# Design review: an antibody Fv against KhpA

The target was KhpA, a bacterial RNA-binding protein. Its binding site spanned a helical face rich in arginine and a neighboring sheet carrying both nonpolar and charged side chains.

Target sequence: MSELKDLINYVSKALVDMPDHVEVNEIVGEQTTVIELKVDKSDLGKVIGKQGRTARALRTILNAASTKLKKRSVLEIIE

Starting heavy and light variable domains: VH: EVQLVQSGAEVKKPGSSVKVSCKASGGSFRLQGISWVRQAPGQGLEWMGGIILFDDTTNYAQKFQGRVTITADESTSTAYMELSSLRSEDTAVYYCARPNVNSIIDLESWGQGTLVTVSS VL: NFMLTQPHSVSESPGKTVTISCTRSSGEIKVQGVYWYQQRPGSAPTTVIYRNNKRPSGVPDRFSGSIDSSSNSASLTISGLKTEDEADYYCQSYDIPSDVLVFGGGTKLTVL

Predicted starting complex, target first:
């Protein structure tokens, strides 16, 4: 069970109007992980935020959590 | 949507330095970062380095380590690339490129390019 | 550091299908990611495939990307070739631990 996947899933569902359309996938490599976040197209603005500020906050939180797990991770917002 | 406007073409002598600017409109560099990519005449794309602005990390391709400096001024939304100790093989078009906010690795927005010619 | 290797050129007739390969020398290409750019003469590159196999809005579905993990390689496939597809194509990959980008050497696509 991935803590990083669960973290992004939880926060993203709290940000969007259509939480049931939130999909989070994890691509796991050696000490690296890619978190793919897909939301309803109408909610893209909610996870990106004005001038990308919300996306930056999500990436900052993910980086801090990844450091605790001794991993390097990136967040990719799909669609 | 972000537009990246670069400074104009330059002609430089070997041994000198060049500093190219890249101004963003419609967005901020701090949120996604910036990369500098060059292309010599008839050649391919070559990544020089970049800034990951939310943690202020700069990274340079090994080939340019020690000769390139990449900086950004968030108050003017402008990034800079300075290449020192110029040689004739540094003649190229220099692009700035900004990652897509959706995929911070994808270089979706590109400046128009700045031709730097190094000749004696 | 790693390298991305592409064929120097490929050619094919209109209406046919072409595949351009991109092989990564080290590090898992699927995890690190592959991005494909189209560049026409005199223009800046534009993205045609991001994150291995995804298309940006406005890119035709005849452009597709795939990964072969066993050979640590990626492919850009263009079906239904059009004369406007004639361009240089670059793959790009990333080293997530070090935040370093690398471009392949580029492939010139000729549509005859």
């Amino acid at each position: 069970m991935s803590e990083l996947k669960d973290l992004i899933n939880y926060v993203s569902k709290a940000l969007v109007d259509m939480p049931d359309h939130v999909e989070v996938n994890e691509i796991v490599g050696e000490q690296t992980t890619v978190i793919e976040l897909k939301v309803d197209k109408s909610d893209l603005g909610k996870v990106i935020g004005k001038q990308g500020r919300t996306a930056r906050a999500l990436r900052t939180i993910l980086n801090a959590a990844s450091t605790k797990l001794k991993k390097r991770s990136v967040l990719e917002i799909i669609e | 949507e972000v537009q990246l406007v670069q400074s104009g073409a330059e002609v430089k002598k070997p041994g000198s330095s060049v500093k190219v600017s890249c101004k963003a409109s419609g967005g901020s560099f701090r949120l996604q970062g910036i990369s500098w990519v060059r292309q010599a005449p008839g050649q391919g794309l070559e990544w020089m380095g970049g800034i990951i602005l939310f943690d202020d990390t700069t990274n340079y391709a090994q080939k340019f380590q020690g000769r390139v400096t990449i900086t950004a001024d968030e108050s003017t939304s402008t990034a800079y690339m300075e290449l020192s100790s110029l040689r004739s093989e540094d003649t190229a078009v220099y692009y700035c490129a900004r990652p897509n906010v959706n995929s911070i690795i994808d270089l979706e927005s590109w400046g128009q390019g700045t031709l730097v010619t190094v000749s004696s | 550091n790693f390298m991305l290797t592409q064929p120097h050129s490929v050619s094919e007739s209109p209406g046919k299908t072409v595949t351009i390969s991109c092989t990564r020398s080290s590090g898992e290409i699927k995890v690190q990611g592959v991005y494909w750019y189209q560049q026409r003469p005199g223009s800046a590159p534009t993205t045609v495939i991001y994150r291995n196999n995804k298309r940006p809005s406005g890119v035709p579905d005849r452009f597709s990307g795939s990964i072969d993990s066993s050979s640590n390689s990626a492919s850009l496939t263009i079906s239904g070739l059009k004369t406007e597809d004639e361009a240089d194509y670059y793959c790009q990959s990333y080293d997530i631990p070090s935040d370093v980008l690398v471009f392949g050497g580029g492939t010139k696509l000729t549509v005859l």

All structures and binding outcomes described here were predicted by computer, not measured. Numbering is sequential along each chain and follows no antibody scheme. Antibody residues are marked heavy or light, and all others belong to the target. Each variant was made from and compared with the current lead, initially the starting design.

## Tryptophan in place of light Tyr35, threonine in place of light Ile96

This variant was expected to reduce affinity sharply. Light Ile96 in CDR-L3 had rested against target Thr32, Arg72 and Val74, while light Tyr35 only grazed Glu76. The variant could not be placed reliably. Smaller, polar threonine may have covered the sheet less well, though tryptophan's bulk could also have mattered.

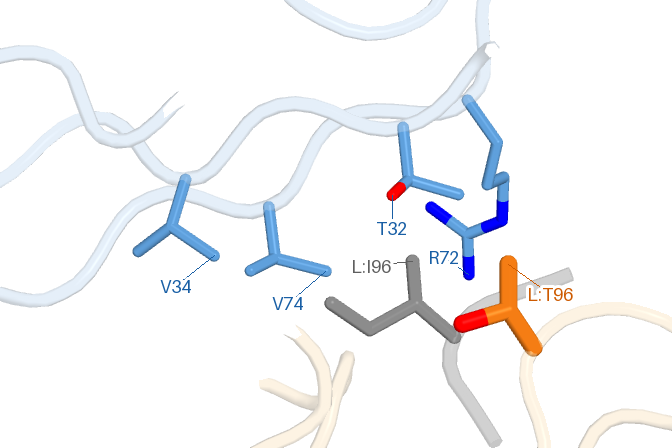
Threonine in place of light Ile96, overlaid on the earlier pose near Thr32, Arg72 and Val74, with the old side chain gray, the new orange and target residues blue. Throughout, dashed lines are the polar contacts of just the one model drawn; some don't hold up in repeat predictions, and the text doesn't count them.

## Aspartate in place of heavy Ser103, leucine in place of light Val31

The pair was computed to be strongly unfavorable. Heavy Ser103 in CDR-H3 had hydrogen-bonded to target Glu76, and light Val31 in CDR-L1 had lain against Gly29. One change added charge and the other bulk, but without a dependable pose neither could be blamed.

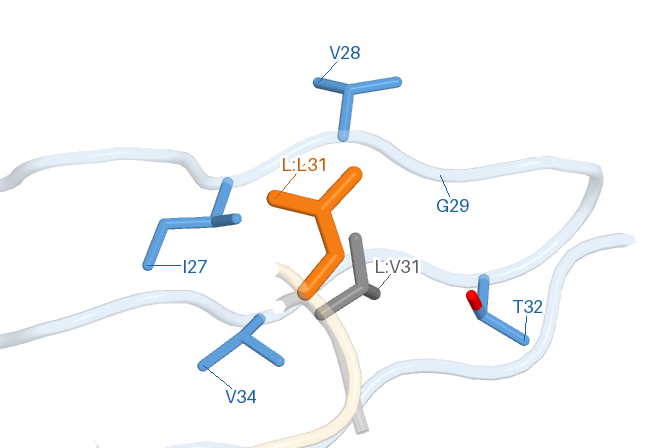
Leucine in place of light Val31, overlaid on the earlier pose near Gly29.

## Glutamate in place of heavy Ser103, tryptophan in place of light Ile96

These changes were expected to reduce affinity. The binding geometry was uncertain, leaving the fate of the serine's bond to target Glu76 unknown. Tryptophan may have been too large for the patch that isoleucine had covered between Thr32, Arg72 and Val74.

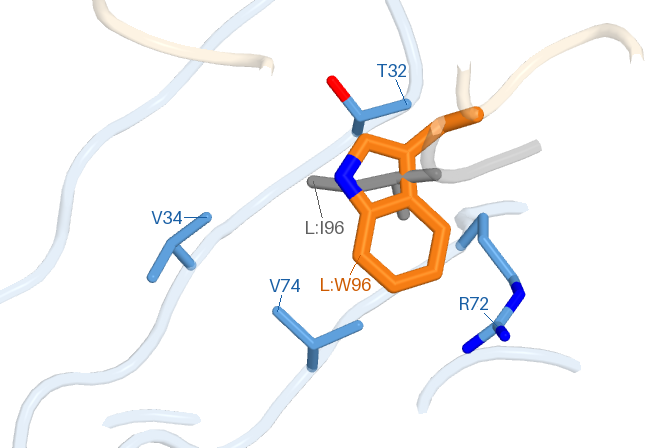
Tryptophan in place of light Ile96, overlaid on the earlier pose near Thr32 and Val74.

## Isoleucine in place of heavy Val101, threonine in place of heavy Ile105

Together, these CDR-H3 changes were computed to be unfavorable. Heavy Val101 had packed against target Ile48 and made a backbone hydrogen bond to Arg59, while heavy Ile105 only brushed Glu76. No trustworthy pose emerged, but the valine's niche may have had little room for an extra carbon.

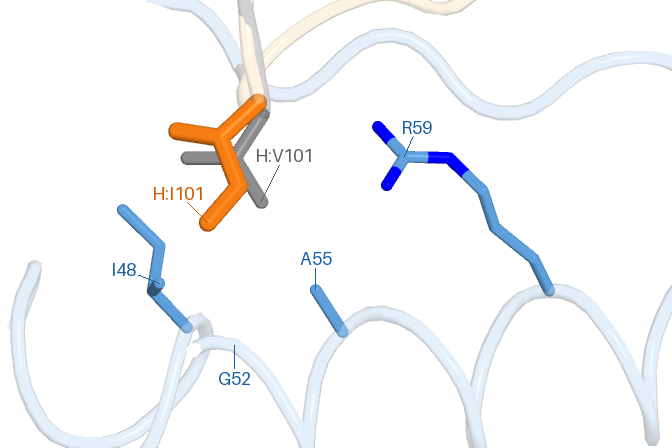
Isoleucine in place of heavy Val101, near Ile48 and Arg59.

## Glutamate in place of heavy Asn102, valine in place of light Lys54

A large reduction in affinity was expected here. Heavy Asn102 had made backbone hydrogen bonds to target Arg59 and Ile77. Light Lys54 in CDR-L2 had formed a salt bridge with Glu36 and leaned on Ile78. The new pose was unresolved, but removing a positive charge and adding a negative one plausibly suited the sheet's acidic side poorly.

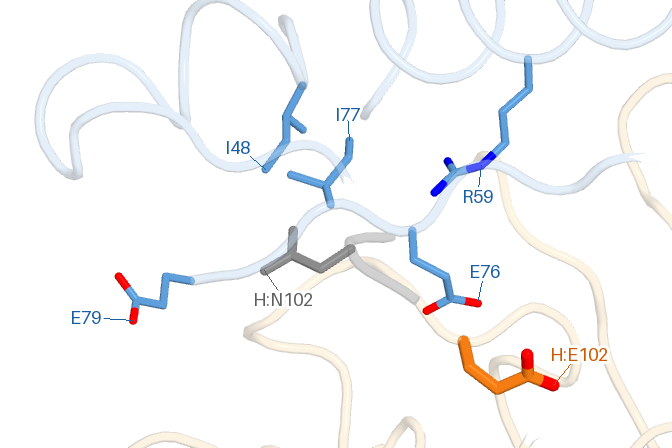
Glutamate in place of heavy Asn102, overlaid on the earlier pose near Ile77 and Glu79.

## Aspartate in place of heavy Arg30, isoleucine in place of heavy Phe54

This variant was expected to enhance affinity and became the current lead. Heavy Arg30 in CDR-H1 had sat near the like-charged target Arg56, with which aspartate now formed a salt bridge. In CDR-H2, heavy Phe54 had packed against Arg56, whereas isoleucine met Val74. Heavy Ser28 also gained contact with Gln51. Relief of charge repulsion was a likely contributor, although the changes were not tested separately.

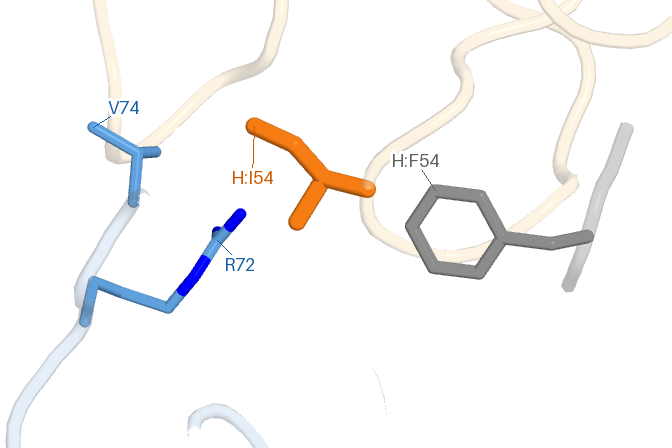
Isoleucine in place of heavy Phe54 near Arg72 and Val74, with the old binder overlaid on the new pose.

## Aspartate in place of heavy Ser103, isoleucine in place of light Pro97

The computed effect was highly unfavorable. In the current lead, heavy Ser103 bonded to target Glu76, and the backbone of light Pro97 bonded to Arg72. The variant had no reliable pose. Losing proline's rigidity may have loosened CDR-L3, but the aspartate's share was unknown.

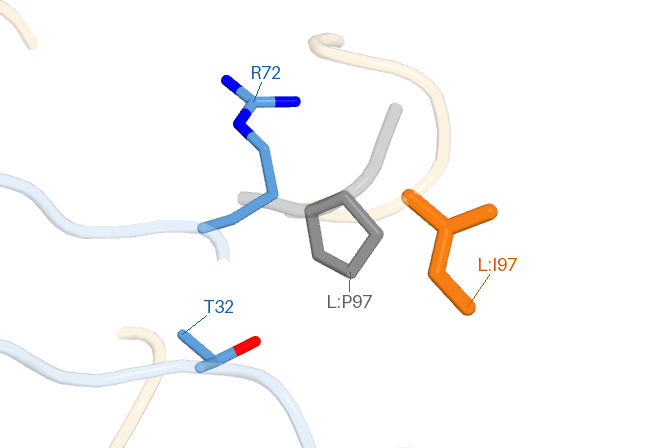
Isoleucine in place of light Pro97, overlaid on the earlier pose near Thr32 and Arg72.

## Phenylalanine in place of heavy Ile54, leucine in place of heavy Asn102

This combination was computed to be favorable, and both changes were carried forward. Heavy Leu102 kept the backbone bonds to target Arg59 and Ile77, traded asparagine's hydrogen bond with Glu79 for packing, and reached Ile48. A larger nonpolar side chain seemed well suited to lie between two isoleucines.

The restored heavy Phe54 lay against Asn63, Arg72 and Ser73 instead of Val74, and light Ser57 gained a hydrogen bond to Glu79. Either change could have contributed.

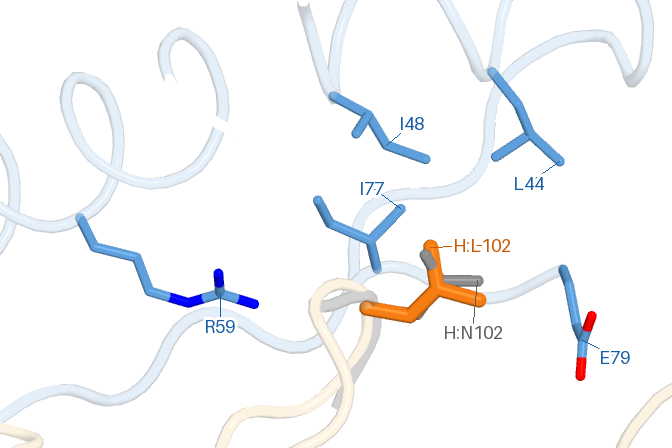
Leucine in place of heavy Asn102, near Ile48, Arg59 and Ile77.

## Serine in place of heavy Phe54, aspartate in place of heavy Ser103

Affinity was expected to stay about the same, and the current lead was retained. Heavy Ser54 kept only a faint touch on target Asn63, and heavy Asp103 replaced a hydrogen bond with a like charge beside Glu76. Light Tyr35 and light Tyr50 also lost hydrogen bonds.

However, light Arg51 moved its salt bridge from Glu36 to Glu76, and heavy Gln32 met Arg56, perhaps compensating. Aspartate was thus tolerable in this setting, a caution against blaming it alone for the earlier losses.

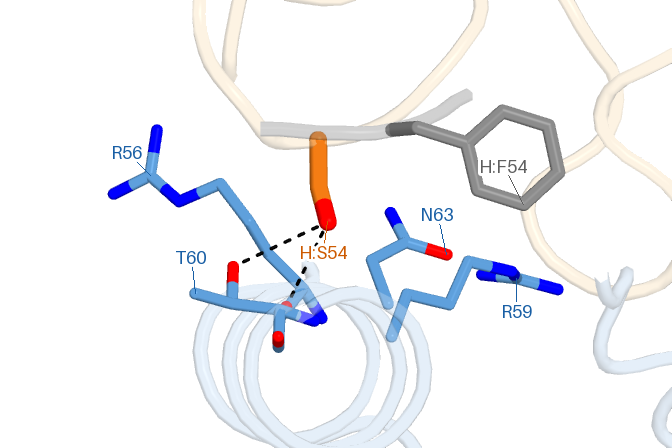
Serine in place of heavy Phe54 near Arg59 and Asn63, with the old binder overlaid on the new pose.

## Lysine in place of light Arg51, aspartate in place of light Ile96

These changes were expected to reduce affinity greatly. Light Arg51 in CDR-L2 had lain across target Val34 and Glu76 while pairing with Glu36. No pose could be assigned with confidence. Lysine kept the charge but lacked arginine's broad, flat end group, and aspartate probably could not reproduce isoleucine's packing on Thr32, Arg72 and Val74.

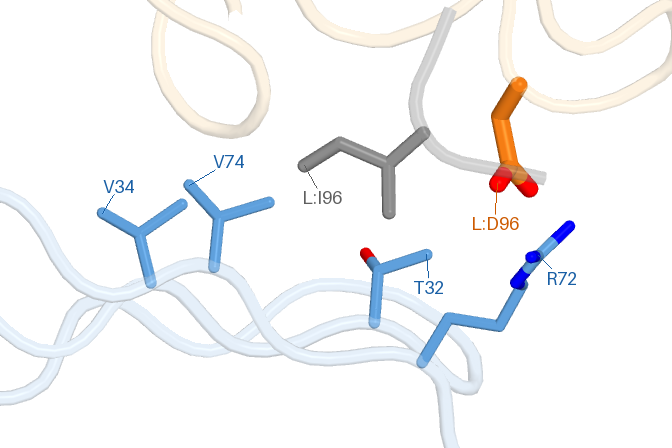
Aspartate in place of light Ile96, overlaid on the earlier pose near Arg72 and Val74.

## Valine in place of heavy Phe54, asparagine in place of heavy Leu102

The variant was computed to be unfavorable. Heavy Val54 made no consistent target contact. Heavy Asn102 kept the backbone bonds and regained its hydrogen bond to Glu79, but lost Ile48. Hydrogen bonds from light Ser57 and light Pro97 also disappeared. The recovered polar contact apparently did not repay these losses.

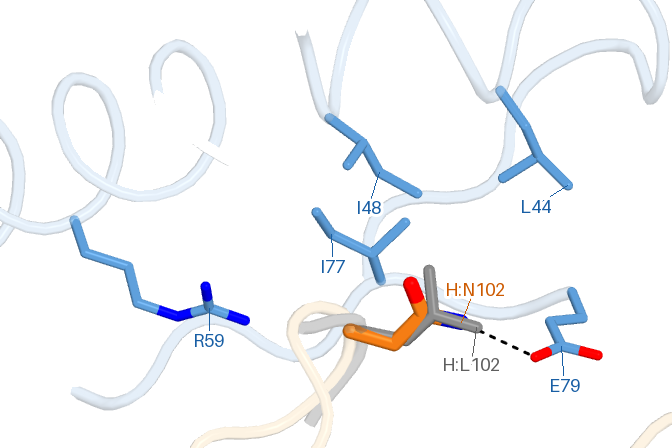
Asparagine in place of heavy Leu102, near Ile48, Ile77 and Glu79.

## Glutamine in place of heavy Leu53, tyrosine in place of light Arg55

This pair was computed to be roughly neutral and was not kept. Heavy Leu53 in CDR-H2 had made a backbone bond to target Asn63, which glutamine only skimmed. Neither residue at light position 55 engaged the target steadily. Light Tyr94 gained packing on Val74 while contacts with Arg72 and Glu79 were lost elsewhere, possibly an even trade.

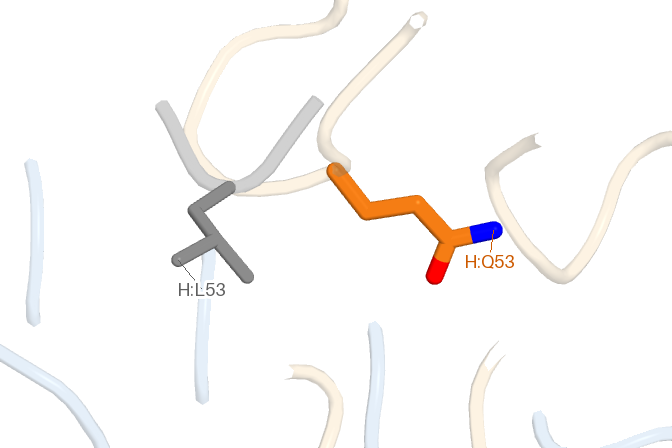
Glutamine in place of heavy Leu53, with no target residue close enough to draw.

## Valine in place of heavy Leu102, histidine in place of light Lys30

Reduced affinity was expected for this variant. Heavy Val102 preserved the backbone bonds and packing on target Ile77 but fell short of Ile48 and Glu79, and light Tyr35 lost its bond to Glu76. Light position 30 only grazed Ile27 with either residue, making the shorter heavy side chain the likelier cause.

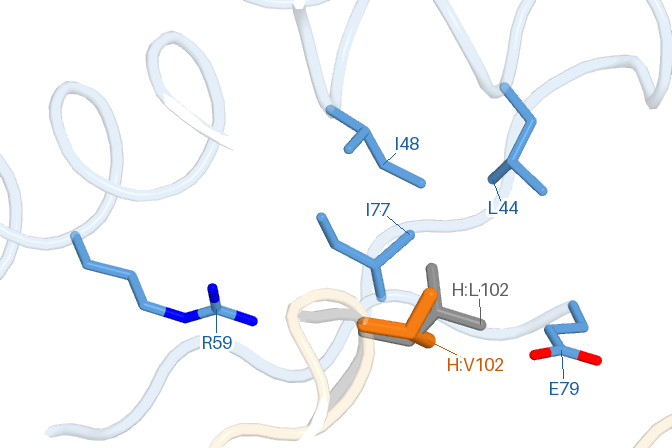
Valine in place of heavy Leu102, near Ile48 and Ile77.

## Methionine in place of heavy Ile105, tyrosine in place of light Leu101

These changes were expected to enhance affinity greatly, and the variant became the current lead. Heavy Ile105 had only brushed target Val74 and Glu76, whereas the longer, flexible methionine packed against Glu76. Light position 101 in CDR-L3 had no stable target contact before or after, so any effect there was presumably indirect.

Heavy Ile104 gained Val74, and heavy Phe54 shifted from Arg72 to Arg59, while light Tyr35 and light Tyr50 lost hydrogen bonds. Better seating of CDR-H3 was a plausible explanation, with neither change isolated.

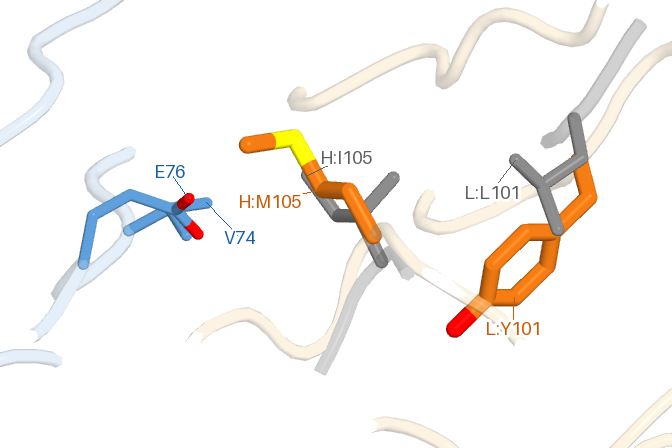
Methionine in place of heavy Ile105 and tyrosine in place of light Leu101, shown with Val74 and Glu76.

## Glutamate in place of light Ile96, asparagine in place of light Pro97

This CDR-L3 pair was computed to be strongly unfavorable. Light Glu96 still touched target Thr32 and made a backbone bond to Arg72, but lost isoleucine's packing on Arg72 and Val74. Light Asn97 hydrogen-bonded to Gln31, where proline had made only glancing contacts nearby. Heavy Met105 lost Glu76, although heavy Ser28 and heavy Gln32 gained contacts. New polar bonds seemed a poor substitute for nonpolar coverage of the sheet.

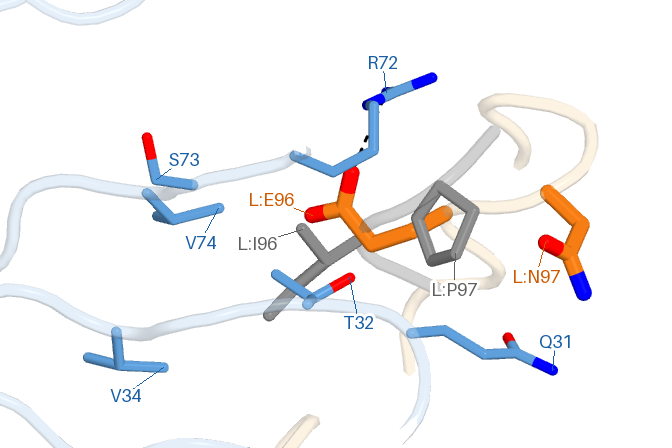
Glutamate in place of light Ile96 and asparagine in place of light Pro97, near Gln31, Thr32 and Arg72.

## Phenylalanine in place of heavy Leu31, leucine in place of heavy Val101

The two changes were expected to reduce affinity steeply. Heavy Leu31 in CDR-H1 had lightly touched target Gln51, Arg53 and Arg56, and phenylalanine grazed only Arg56. Heavy Leu101 held the backbone bond to Arg59 but packed against Gly52 instead of Ile48. As with isoleucine earlier, a side chain larger than valine may have fitted poorly.

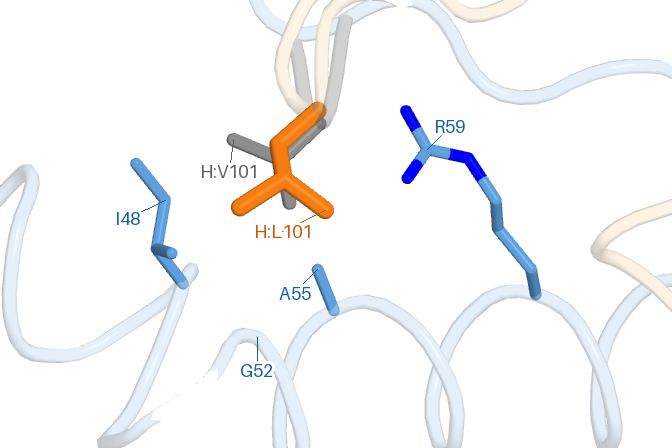
Leucine in place of heavy Val101, near Ile48, Gly52 and Arg59.

## Asparagine in place of heavy Leu31, threonine in place of heavy Leu102

The computed outcome was unfavorable, which the contacts did not explain. Heavy Asn31 gained hydrogen bonds to target Arg56 and the Gln51 backbone, along with closer packing. Heavy Thr102 retained leucine's contacts with Ile48, Arg59 and Ile77. Burying polar groups may have carried a cost.

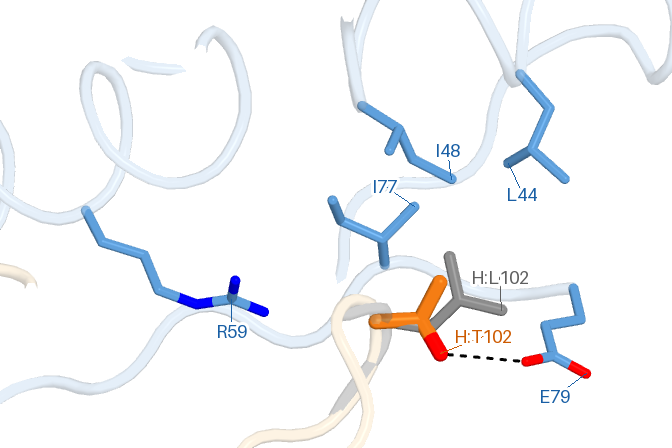
Threonine in place of heavy Leu102, near Ile48, Arg59 and Ile77.

## Arginine in place of heavy Asp30, phenylalanine in place of heavy Met105

This variant was expected to reduce affinity by a wide margin. Heavy Asp30 by then only skimmed target Gln51 and Gly52. Arginine made a backbone bond to Arg56 but returned positive charge to that basic face. Heavy Phe105 kept contact with Glu76 and added Val74. Lost contacts did not account for the result, though charge repulsion or the rigid ring might have.

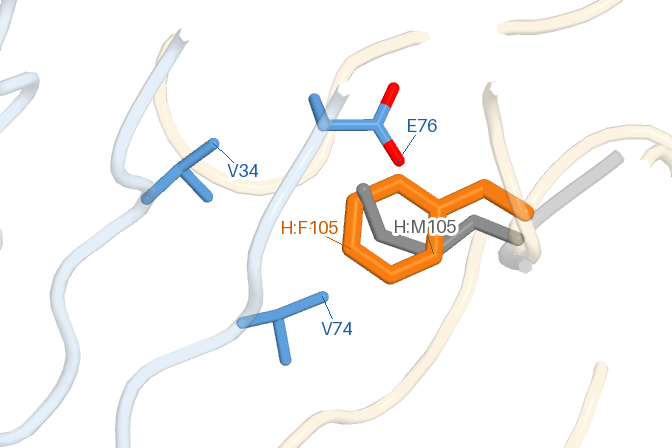
Phenylalanine in place of heavy Met105, near Val74 and Glu76.

## The final design and what the predictions favored

The best design carried aspartate in place of heavy Arg30, leucine in place of heavy Asn102, methionine in place of heavy Ile105 and tyrosine in place of light Leu101. Its interface was confidently modelled, and its predicted affinity was far above that of the start.

Final sequences: VH: EVQLVQSGAEVKKPGSSVKVSCKASGGSFDLQGISWVRQAPGQGLEWMGGIILFDDTTNYAQKFQGRVTITADESTSTAYMELSSLRSEDTAVYYCARPNVLSIMDLESWGQGTLVTVSS VL: NFMLTQPHSVSESPGKTVTISCTRSSGEIKVQGVYWYQQRPGSAPTTVIYRNNKRPSGVPDRFSGSIDSSSNSASLTISGLKTEDEADYYCQSYDIPSDVYVFGGGTKLTVL

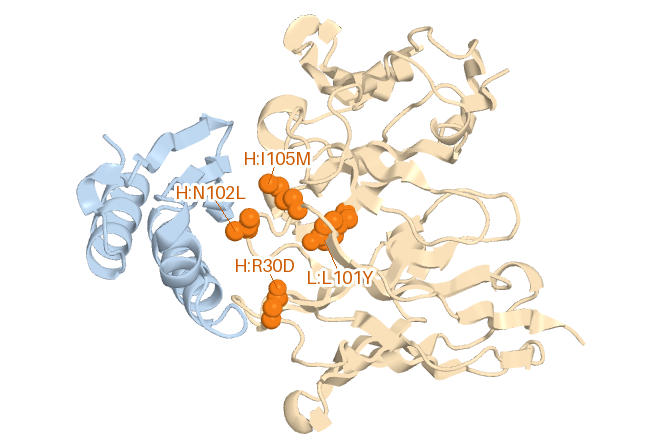
The final complex, with the target pale blue, the binder pale orange and side chains that differ from the start as orange spheres.

The predictions favored a largely nonpolar CDR-H3 bridging the helices and sheet, anchored by backbone hydrogen bonds to target Arg59 and Ile77. That meant compact heavy Val101 against Ile48, longer heavy Leu102 between Ile48 and Ile77, heavy Ile104 on Arg59 and Val74, and flexible heavy Met105 over Glu76, which heavy Ser103 hydrogen-bonded. On the sheet, they favored nonpolar light Ile96 across Thr32, Arg72 and Val74, with positive light Arg51 pairing with Glu36 and Glu76. Near the basic helical face, acidic residues appeared preferable, as with heavy Asp30 and the final salt bridge from heavy Asp56 to target Arg56. Heavy Phe54 packed on Arg59 and Asn63, though its position was more permissive.

The predictions argued against polar or bulky residues at light 96, replacing light Pro97, enlarging heavy Val101, shorter or polar residues at heavy 102, and arginine at heavy 30. Variants with an acid at heavy 103 were neutral at best. Because every variant carried two changes, these single-position preferences remained inferences.